# Substitutions at the interface of a nanobody designed against MacpA

The starting design was a 124-residue nanobody (VHH) directed at MacpA, a protein from Pseudomonadota. It could not be placed reliably in any one position on its target. All structures and outcomes here were computed rather than measured, and reflect a model's assessment of the interface.

MacpA sequence: MNPERRNMYMEEIYTFVVSTLASSCKVQPGDIEPTTNLFADLGIDSVDFLDAVFCIEKHYDIRIPVGQWMSAVNEGNAAMTDYFVMEHFVAQIAARAAASA

Starting nanobody: QVQLQESGGGLVQAGGSLRLSCTTSGRTSSILLLSWFRQAPGEEREFVGAILPVNDYTYYADSVKGRFTISRDNAKNTFYLQMNSLKTEDTAVYYCAAFDAGRVYTWTGDYGYWGQGTQVTVSS

Computed backbone of the complex, before any changes:
Amino acid sequence: MNPERRNMYMEEIYTFVVSTLASSCKVQPGDIEPTTNLFADLGIDSVDFLDAVFCIEKHYDIRIPVGQWMSAVNEGNAAMTDYFVMEHFVAQIAARAAASA
Amino acid sequence: QVQLQESGGGLVQAGGSLRLSCTTSGRTSSILLLSWFRQAPGEEREFVGAILPVNDYTYYADSVKGRFTISRDNAKNTFYLQMNSLKTEDTAVYYCAAFDAGRVYTWTGDYGYWGQGTQVTVSS
């Protein structure tokens, strides 16, 4: 299998993100559903979340610009739910992984 | 259920422009990701670009970045691929695809929903 092409499989990406969040953020995989708000519903620690983001970035060779997302929310240009509901978070990762050379 | 249909393919000279459309129908409110792919004869299907309905952020493969632009008209349930500065290596069948929330839980293979494809031929 071509490693660069595995980034286009949405189910694989969802499963990897669940596993990574569960491990890094110390939550049960079963508590994570597509509609889960990662912060409001799970109460995860921001340091642990950034560790999960780093693992995801390394695995897919992408950048996840959490700082830019938070700036957009703070400026009133986006909602927290645009980025940190699980299904939206995964869609952001999938699009970046597919775009990565 | 989501149905997709591409249109706008054709023959164009290198350096020219072409706009593809993808019309979506069915349960479109659950779509998480709308994408363009392409496949040249004898090649594997290649990602071209994507748009996220939640915030209209767009993403592109390096080979098309700066030349192709994806946009969406939510009122028409249509998203577009504007292709500028076309090269002969852009010749392919172009497909639109959608991934929706219902497939996140149970999908073990494909991206979800695919159109039938539209041919783009770039002549030198």

Residues were numbered sequentially along each chain, not by an antibody scheme. Each mutant was made from, and compared with, the best design up to that point, called the incumbent. All substitutions were in the nanobody.

## CDR1 at the target surface

The first mutant carried S30->R in CDR1, replacing a serine whose contacts could not be assigned in the unsettled starting complex. It was expected to be a stronger binder and became the incumbent. The nanobody now took a defined position, with R30 just grazing target E87. Attraction between opposite charges may have helped to orient the loop, although so light a contact was only a partial explanation.

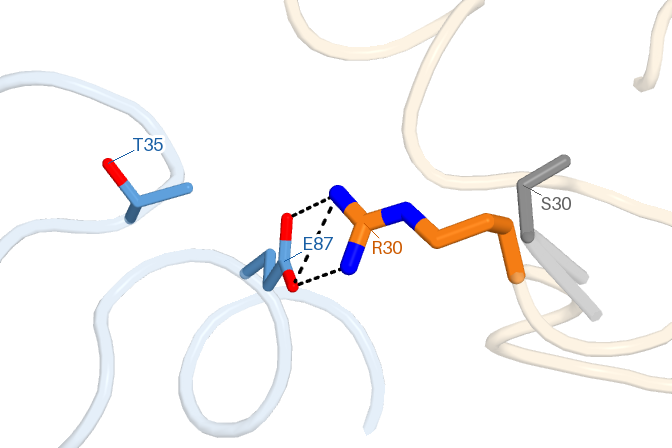
S30->R near target T35 and E87, with the old side chain in gray, the new one in orange and target residues in blue. Only one of the repeated predictions is pictured each time, with dashes for its possible hydrogen bonds; a bond that most other predictions lack is treated as absent in the text.

## Nonpolar contacts and the CDR3 loop

W107->A removed a CDR3 tryptophan that lay against target M10, E11, Y14 and V90. The modelled interaction got weaker, and the substitution was dropped. The mutant had no dependable placement, probably because a methyl group could not cover the largely nonpolar patch that the indole occupied in this incumbent.

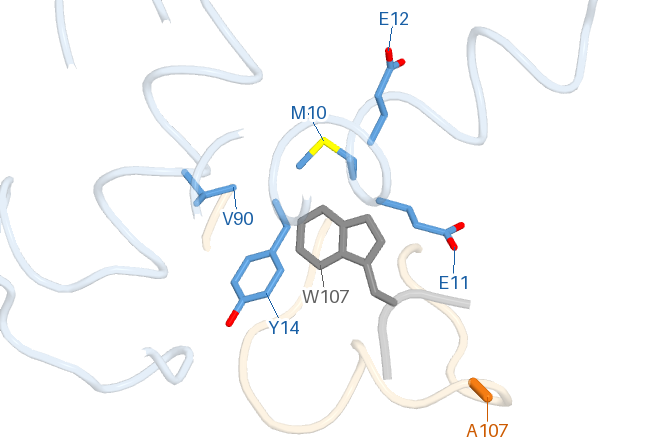
W107->A, overlaid on the incumbent's pose, with target M10, E11, Y14 and V90.

A double mutant combined F99->S and W107->E in CDR3. F99 had touched target M10, which W107 also contacted along with E11, Y14 and V90. The pair was predicted to destabilize the complex greatly and was not kept. No clear binding position remained. Losing both aromatic rings around M10, or bringing a carboxylate near target E11, could have been responsible, but the effects were not separable here.

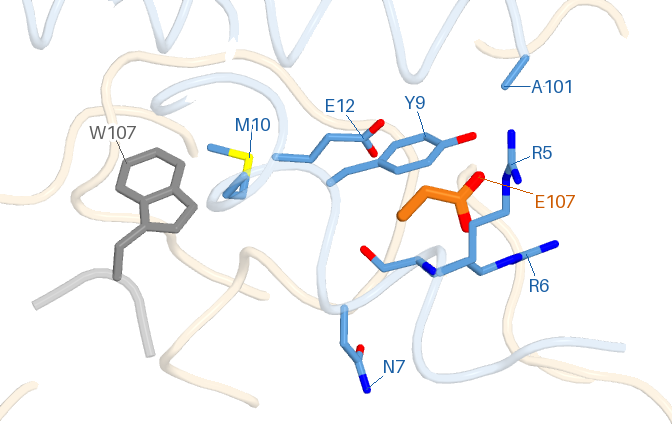
W107->E from the double mutant, overlaid on the incumbent's pose, with target residues including N7, Y9, M10 and E12.

L52->Y and F99->I were tested together. The CDR2 leucine had rested on target A91 and Q92, and the CDR3 phenylalanine on target M10. This mutant was expected to be a much weaker binder, so the incumbent stood. Its position on MacpA was uncertain. Tyrosine may have been too large for the space against the helix, and isoleucine may have fitted M10 poorly, but neither was tested alone.

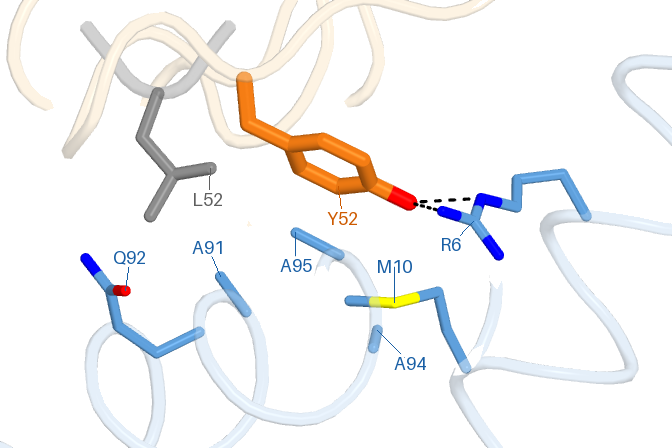
L52->Y from the double mutant, with target residues including A91, Q92, A94 and A95.

W107->Y put a different aromatic residue in place of the tryptophan that met target M10, E11, Y14 and V90. The substitution was expected to hurt and was discarded. As with alanine, the nanobody lost its defined placement. Aromatic character alone was apparently insufficient in this incumbent, whose arrangement may have depended on the breadth of the indole.

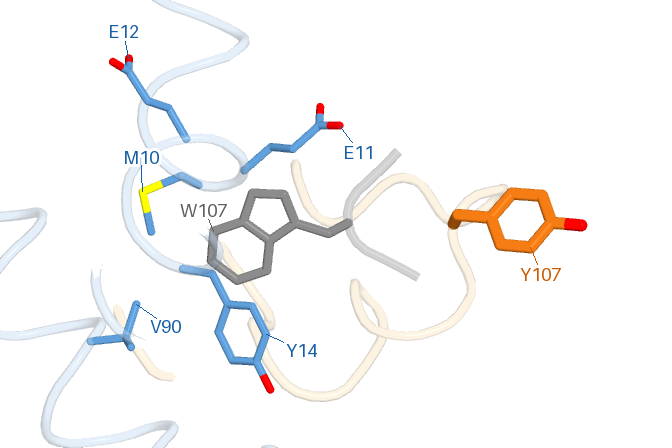
W107->Y, overlaid on the incumbent's pose, with target M10, E11, Y14 and V90.

Further along CDR3, D110->G removed a side chain that leaned on target N7. The complex was predicted to be destabilized, and the aspartate stayed. G110 made a backbone hydrogen bond to target E11, but nanobody W107 lost its contact with target M10. The more flexible glycine may have let the loop rearrange, giving up nonpolar contact that the new bond did not repay.

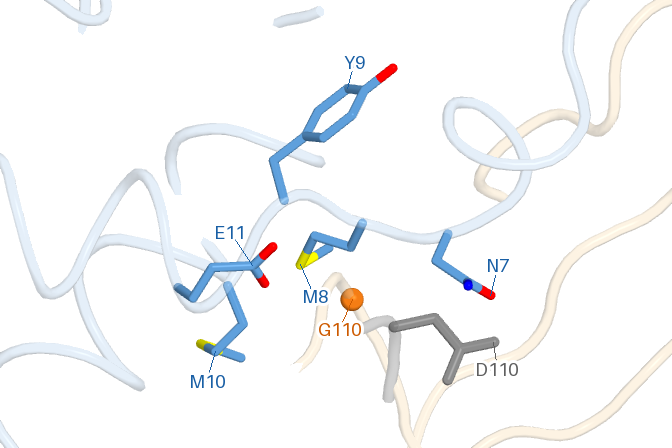
D110->G with the target segment from N7 to E11.

In CDR1, L32->F enlarged a leucine that sat against target E87. The modelled interaction became far weaker, and leucine was retained. The mutant could not be positioned with confidence, leaving no new contacts to interpret. A rigid phenyl ring may have needed more room than this part of the surface offered.

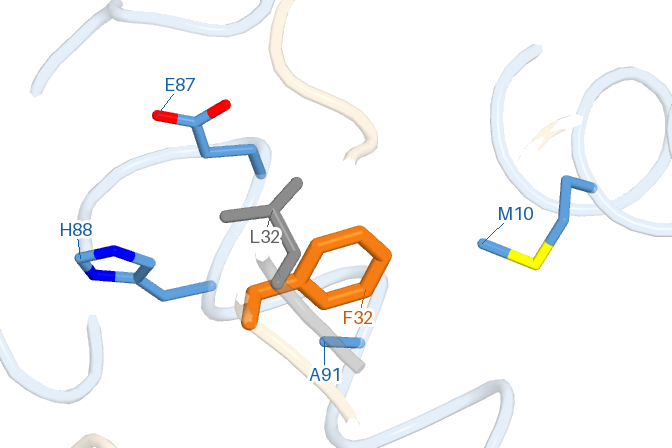
L32->F with target M10, E87, H88 and A91.

G109->L added a side chain to a CDR3 glycine that only brushed target N7. This was expected to hurt badly and was not carried forward. The nanobody no longer had a settled position. Leucine might have crowded the target near N7, or the loop might have needed a backbone conformation that glycine adopts more easily.

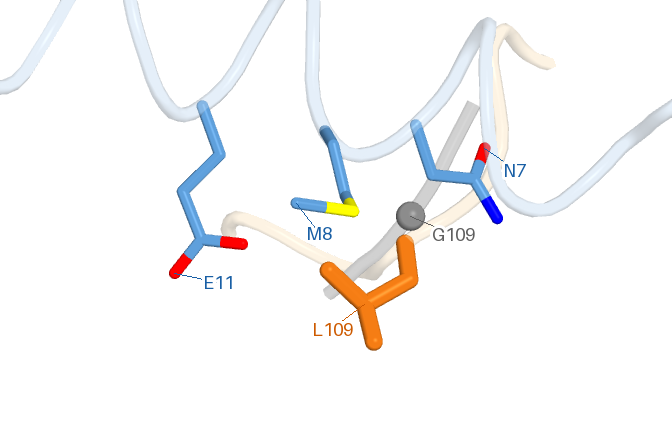
G109->L with target N7, M8 and E11.

The next mutant joined W107->A and G109->L, altering both the tryptophan on target M10, E11, Y14 and V90 and the glycine beside target N7. It was expected to be a weaker binder than the incumbent and was set aside. Its placement was again unresolved. The penalty was smaller than for G109->L alone, so the effects did not simply add, but no contacts were available to explain why.

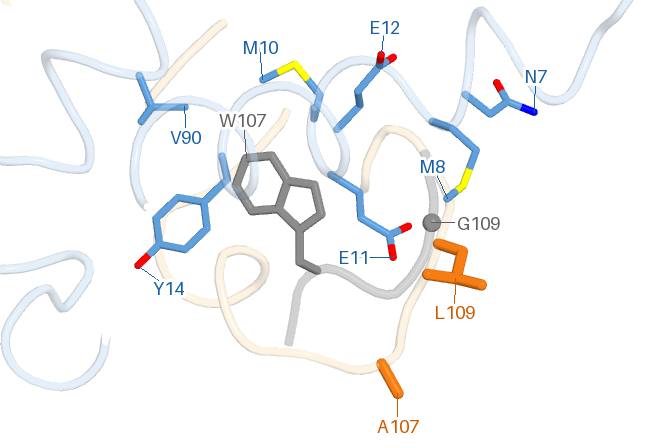
W107->A and G109->L, overlaid on the incumbent's pose, with target residues including N7, M10, E11, Y14 and V90.

## CDR2 and the C-terminal helix

Y59->M replaced a CDR2 tyrosine that lay along target A95 and R96 and formed a hydrogen bond with R96. The substitution was predicted to destabilize the complex, and tyrosine was kept. Methionine still touched A95 and R96 and reached target A99, but the hydrogen bond was gone. Nearby, nanobody Y57 moved its hydrogen bond from target Y83 to R96 and settled against that arginine, while nanobody N55 gained a hydrogen bond to Y83. These adjustments apparently did not make up for the ring and hydroxyl of Y59.

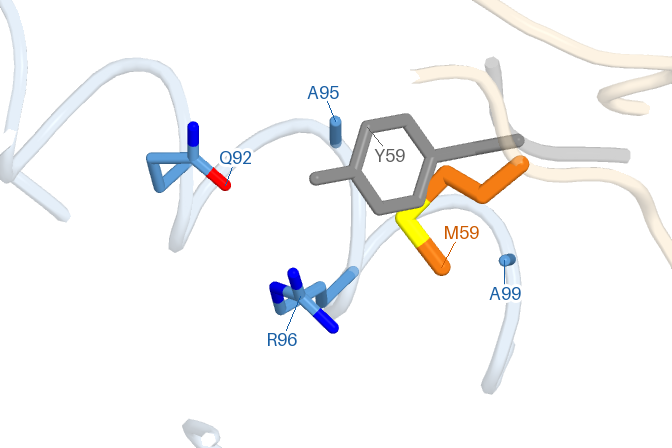
Y59->M with target Q92, A95, R96 and A99.

Y57->D changed the nearby CDR2 tyrosine, which in the incumbent rested against target Y83 and was hydrogen-bonded to it. The modelled interaction got much stronger, and this mutant, carrying both R30 and D57, became the incumbent. The aspartate gave up Y83 and formed a hydrogen bond with target Q92. A short acceptor may have let CDR2 sit more favorably against the helix. Its negative charge could also have suited the neighborhood of target R96, although no salt bridge was seen.

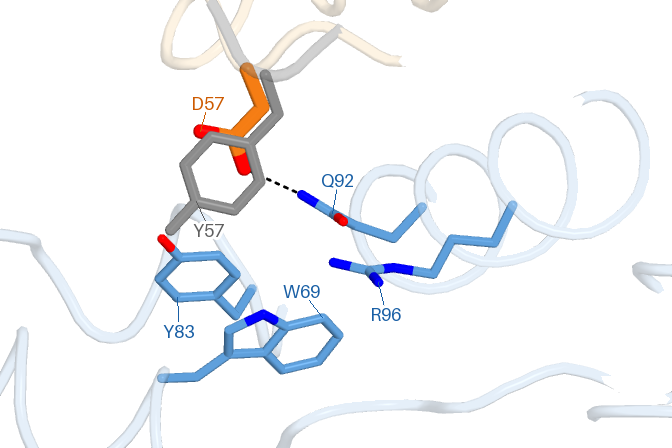
Y57->D with target W69, Y83, Q92 and R96.

## Contacts near the N-terminal segment and H88

D110->G was then tested in the new incumbent, where the aspartate was linked to target N7 by a backbone hydrogen bond. Predicted binding was essentially unchanged, and the incumbent was retained. G110 made no persistent contact with MacpA, which suggested that the bond to N7 contributed little. The same substitution had been unfavorable before Y57->D, so its effect appeared to depend on the rest of the interface.

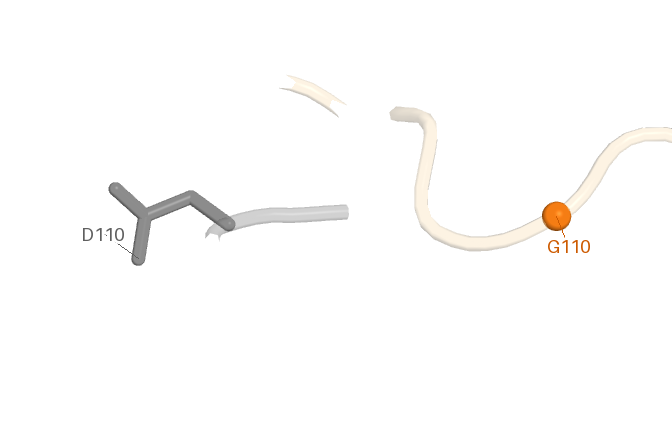
D110->G, with the incumbent overlaid on the mutant's pose and no target residue near enough to be drawn.

V54->S exchanged a CDR2 valine that touched target D82 and H88 for a small polar residue. A far weaker binder was expected, and valine stayed. Serine kept the contact with H88 but no longer reached D82. The branched valine probably filled the space between them, a reminder that polar target residues also offer surfaces for close packing.

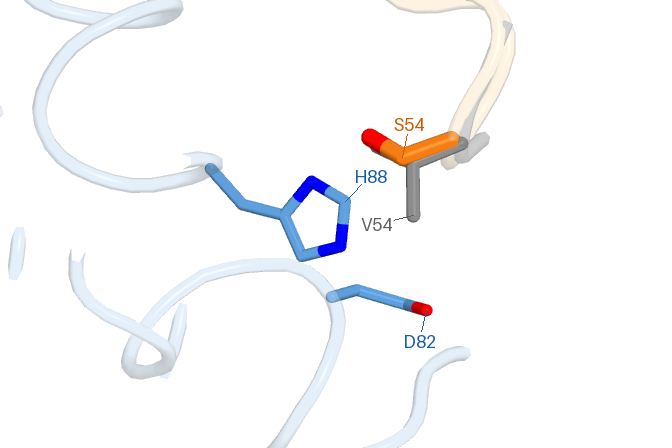
V54->S with target D82 and H88.

F99->S, now made alone, removed the CDR3 ring that contacted target M10. The modelled interaction stayed about as strong, and the substitution was not adopted. Serine had no lasting contact with the target, and the nanobody shifted position, which may have offset the loss. This hinted that W107->E had driven the result of the earlier double mutant, although the two backgrounds differed.

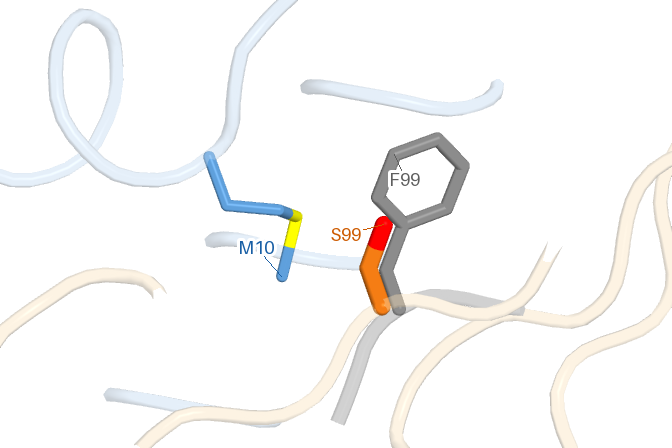
F99->S with target M10.

T106->S and W107->G were introduced together in CDR3. In this incumbent, T106 had no consistent target contact, and W107 only skimmed target E11, having lost its earlier broad contact. The pair was predicted to stabilize the complex, and the mutant became the incumbent. S106 lightly touched E11, and G107 formed a backbone hydrogen bond to it. Nanobody L33 in CDR1 and framework residues F37 and F47 also came to rest against target M8. Removing a bulky ring that was no longer well used may have allowed a closer approach, but neither substitution was isolated, so the gain belonged to the pair.

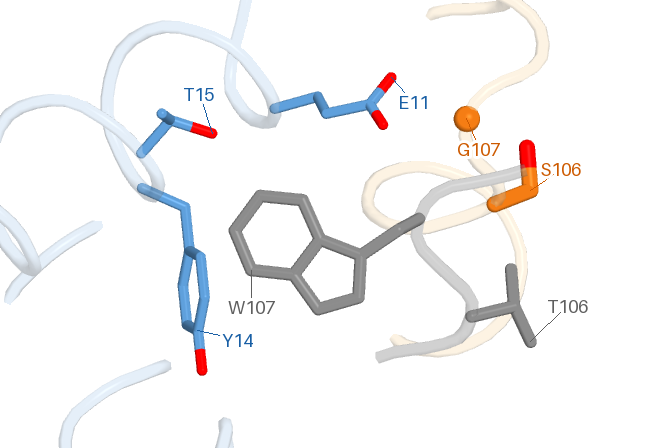
T106->S and W107->G with target E11, Y14 and T15.

R30->K swapped one basic residue for another in CDR1, where the arginine by now formed a salt bridge with target E87. The change was expected to hurt, and arginine was retained. Lysine preserved the salt bridge and also lay against target H88, forming a hydrogen bond with it. These contacts did not explain the loss, although arginine's broad guanidinium group may have paired better with the carboxylate.

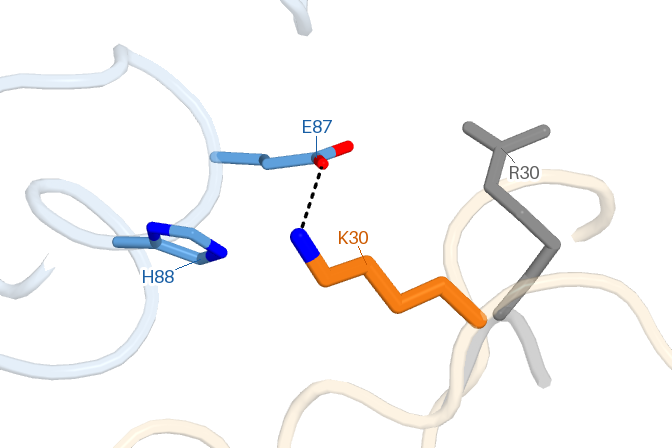
R30->K with target E87 and H88.

## The interface as a whole

The best design carried S30->R, Y57->D, T106->S and W107->G. It was expected to be a far stronger binder than the starting nanobody, and its interface was predicted with confidence.

Final nanobody: QVQLQESGGGLVQAGGSLRLSCTTSGRTSRILLLSWFRQAPGEEREFVGAILPVNDDTYYADSVKGRFTISRDNAKNTFYLQMNSLKTEDTAVYYCAAFDAGRVYSGTGDYGYWGQGTQVTVSS

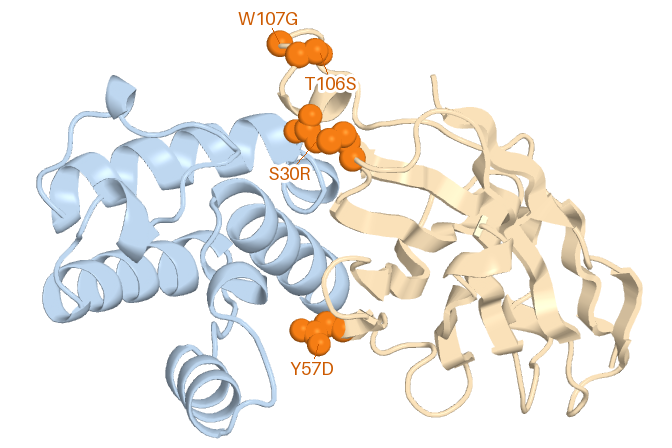
The final complex, with MacpA in pale blue, the nanobody in pale orange and the side chains that differ from the start as orange spheres.

Along the C-terminal part of MacpA, the predictions favored specific polar partners set among compact nonpolar side chains. Nanobody position 30 did best with arginine, rather than serine or lysine, opposite target E87. Position 57 favored aspartate, hydrogen-bonded to target Q92, and position 59 favored a tyrosine that covered target A95 and R96 while bonding to Q92 and R96. The aliphatic contacts came from nanobody L32 on target E87, L52 on A91 and Q92, and V54 on H88.

Near the target's N-terminus, the favored design surrounded M8 with nanobody L33, F37, F47 and F99, and covered M10 with F99 and V104, although F99 had been replaceable in the preceding incumbent. Nanobody Y105 met target Y14 and P34, and Y111 met target Y9, but neither tyrosine was varied. The preference at position 107 depended on context. Tryptophan was favored while it covered the patch around target M10 and Y14. Once that contact had lapsed, a glycine bonding to target E11 through its backbone did better, together with serine at 106.

The predictions argued against phenylalanine at nanobody position 32, serine at 54, methionine at 59, leucine in place of G109, and the combination of tyrosine at 52 with isoleucine at 99. Overall, they favored side chains sized to the space available over added bulk, and they supported re-examining a position whenever a substitution elsewhere had changed its contacts.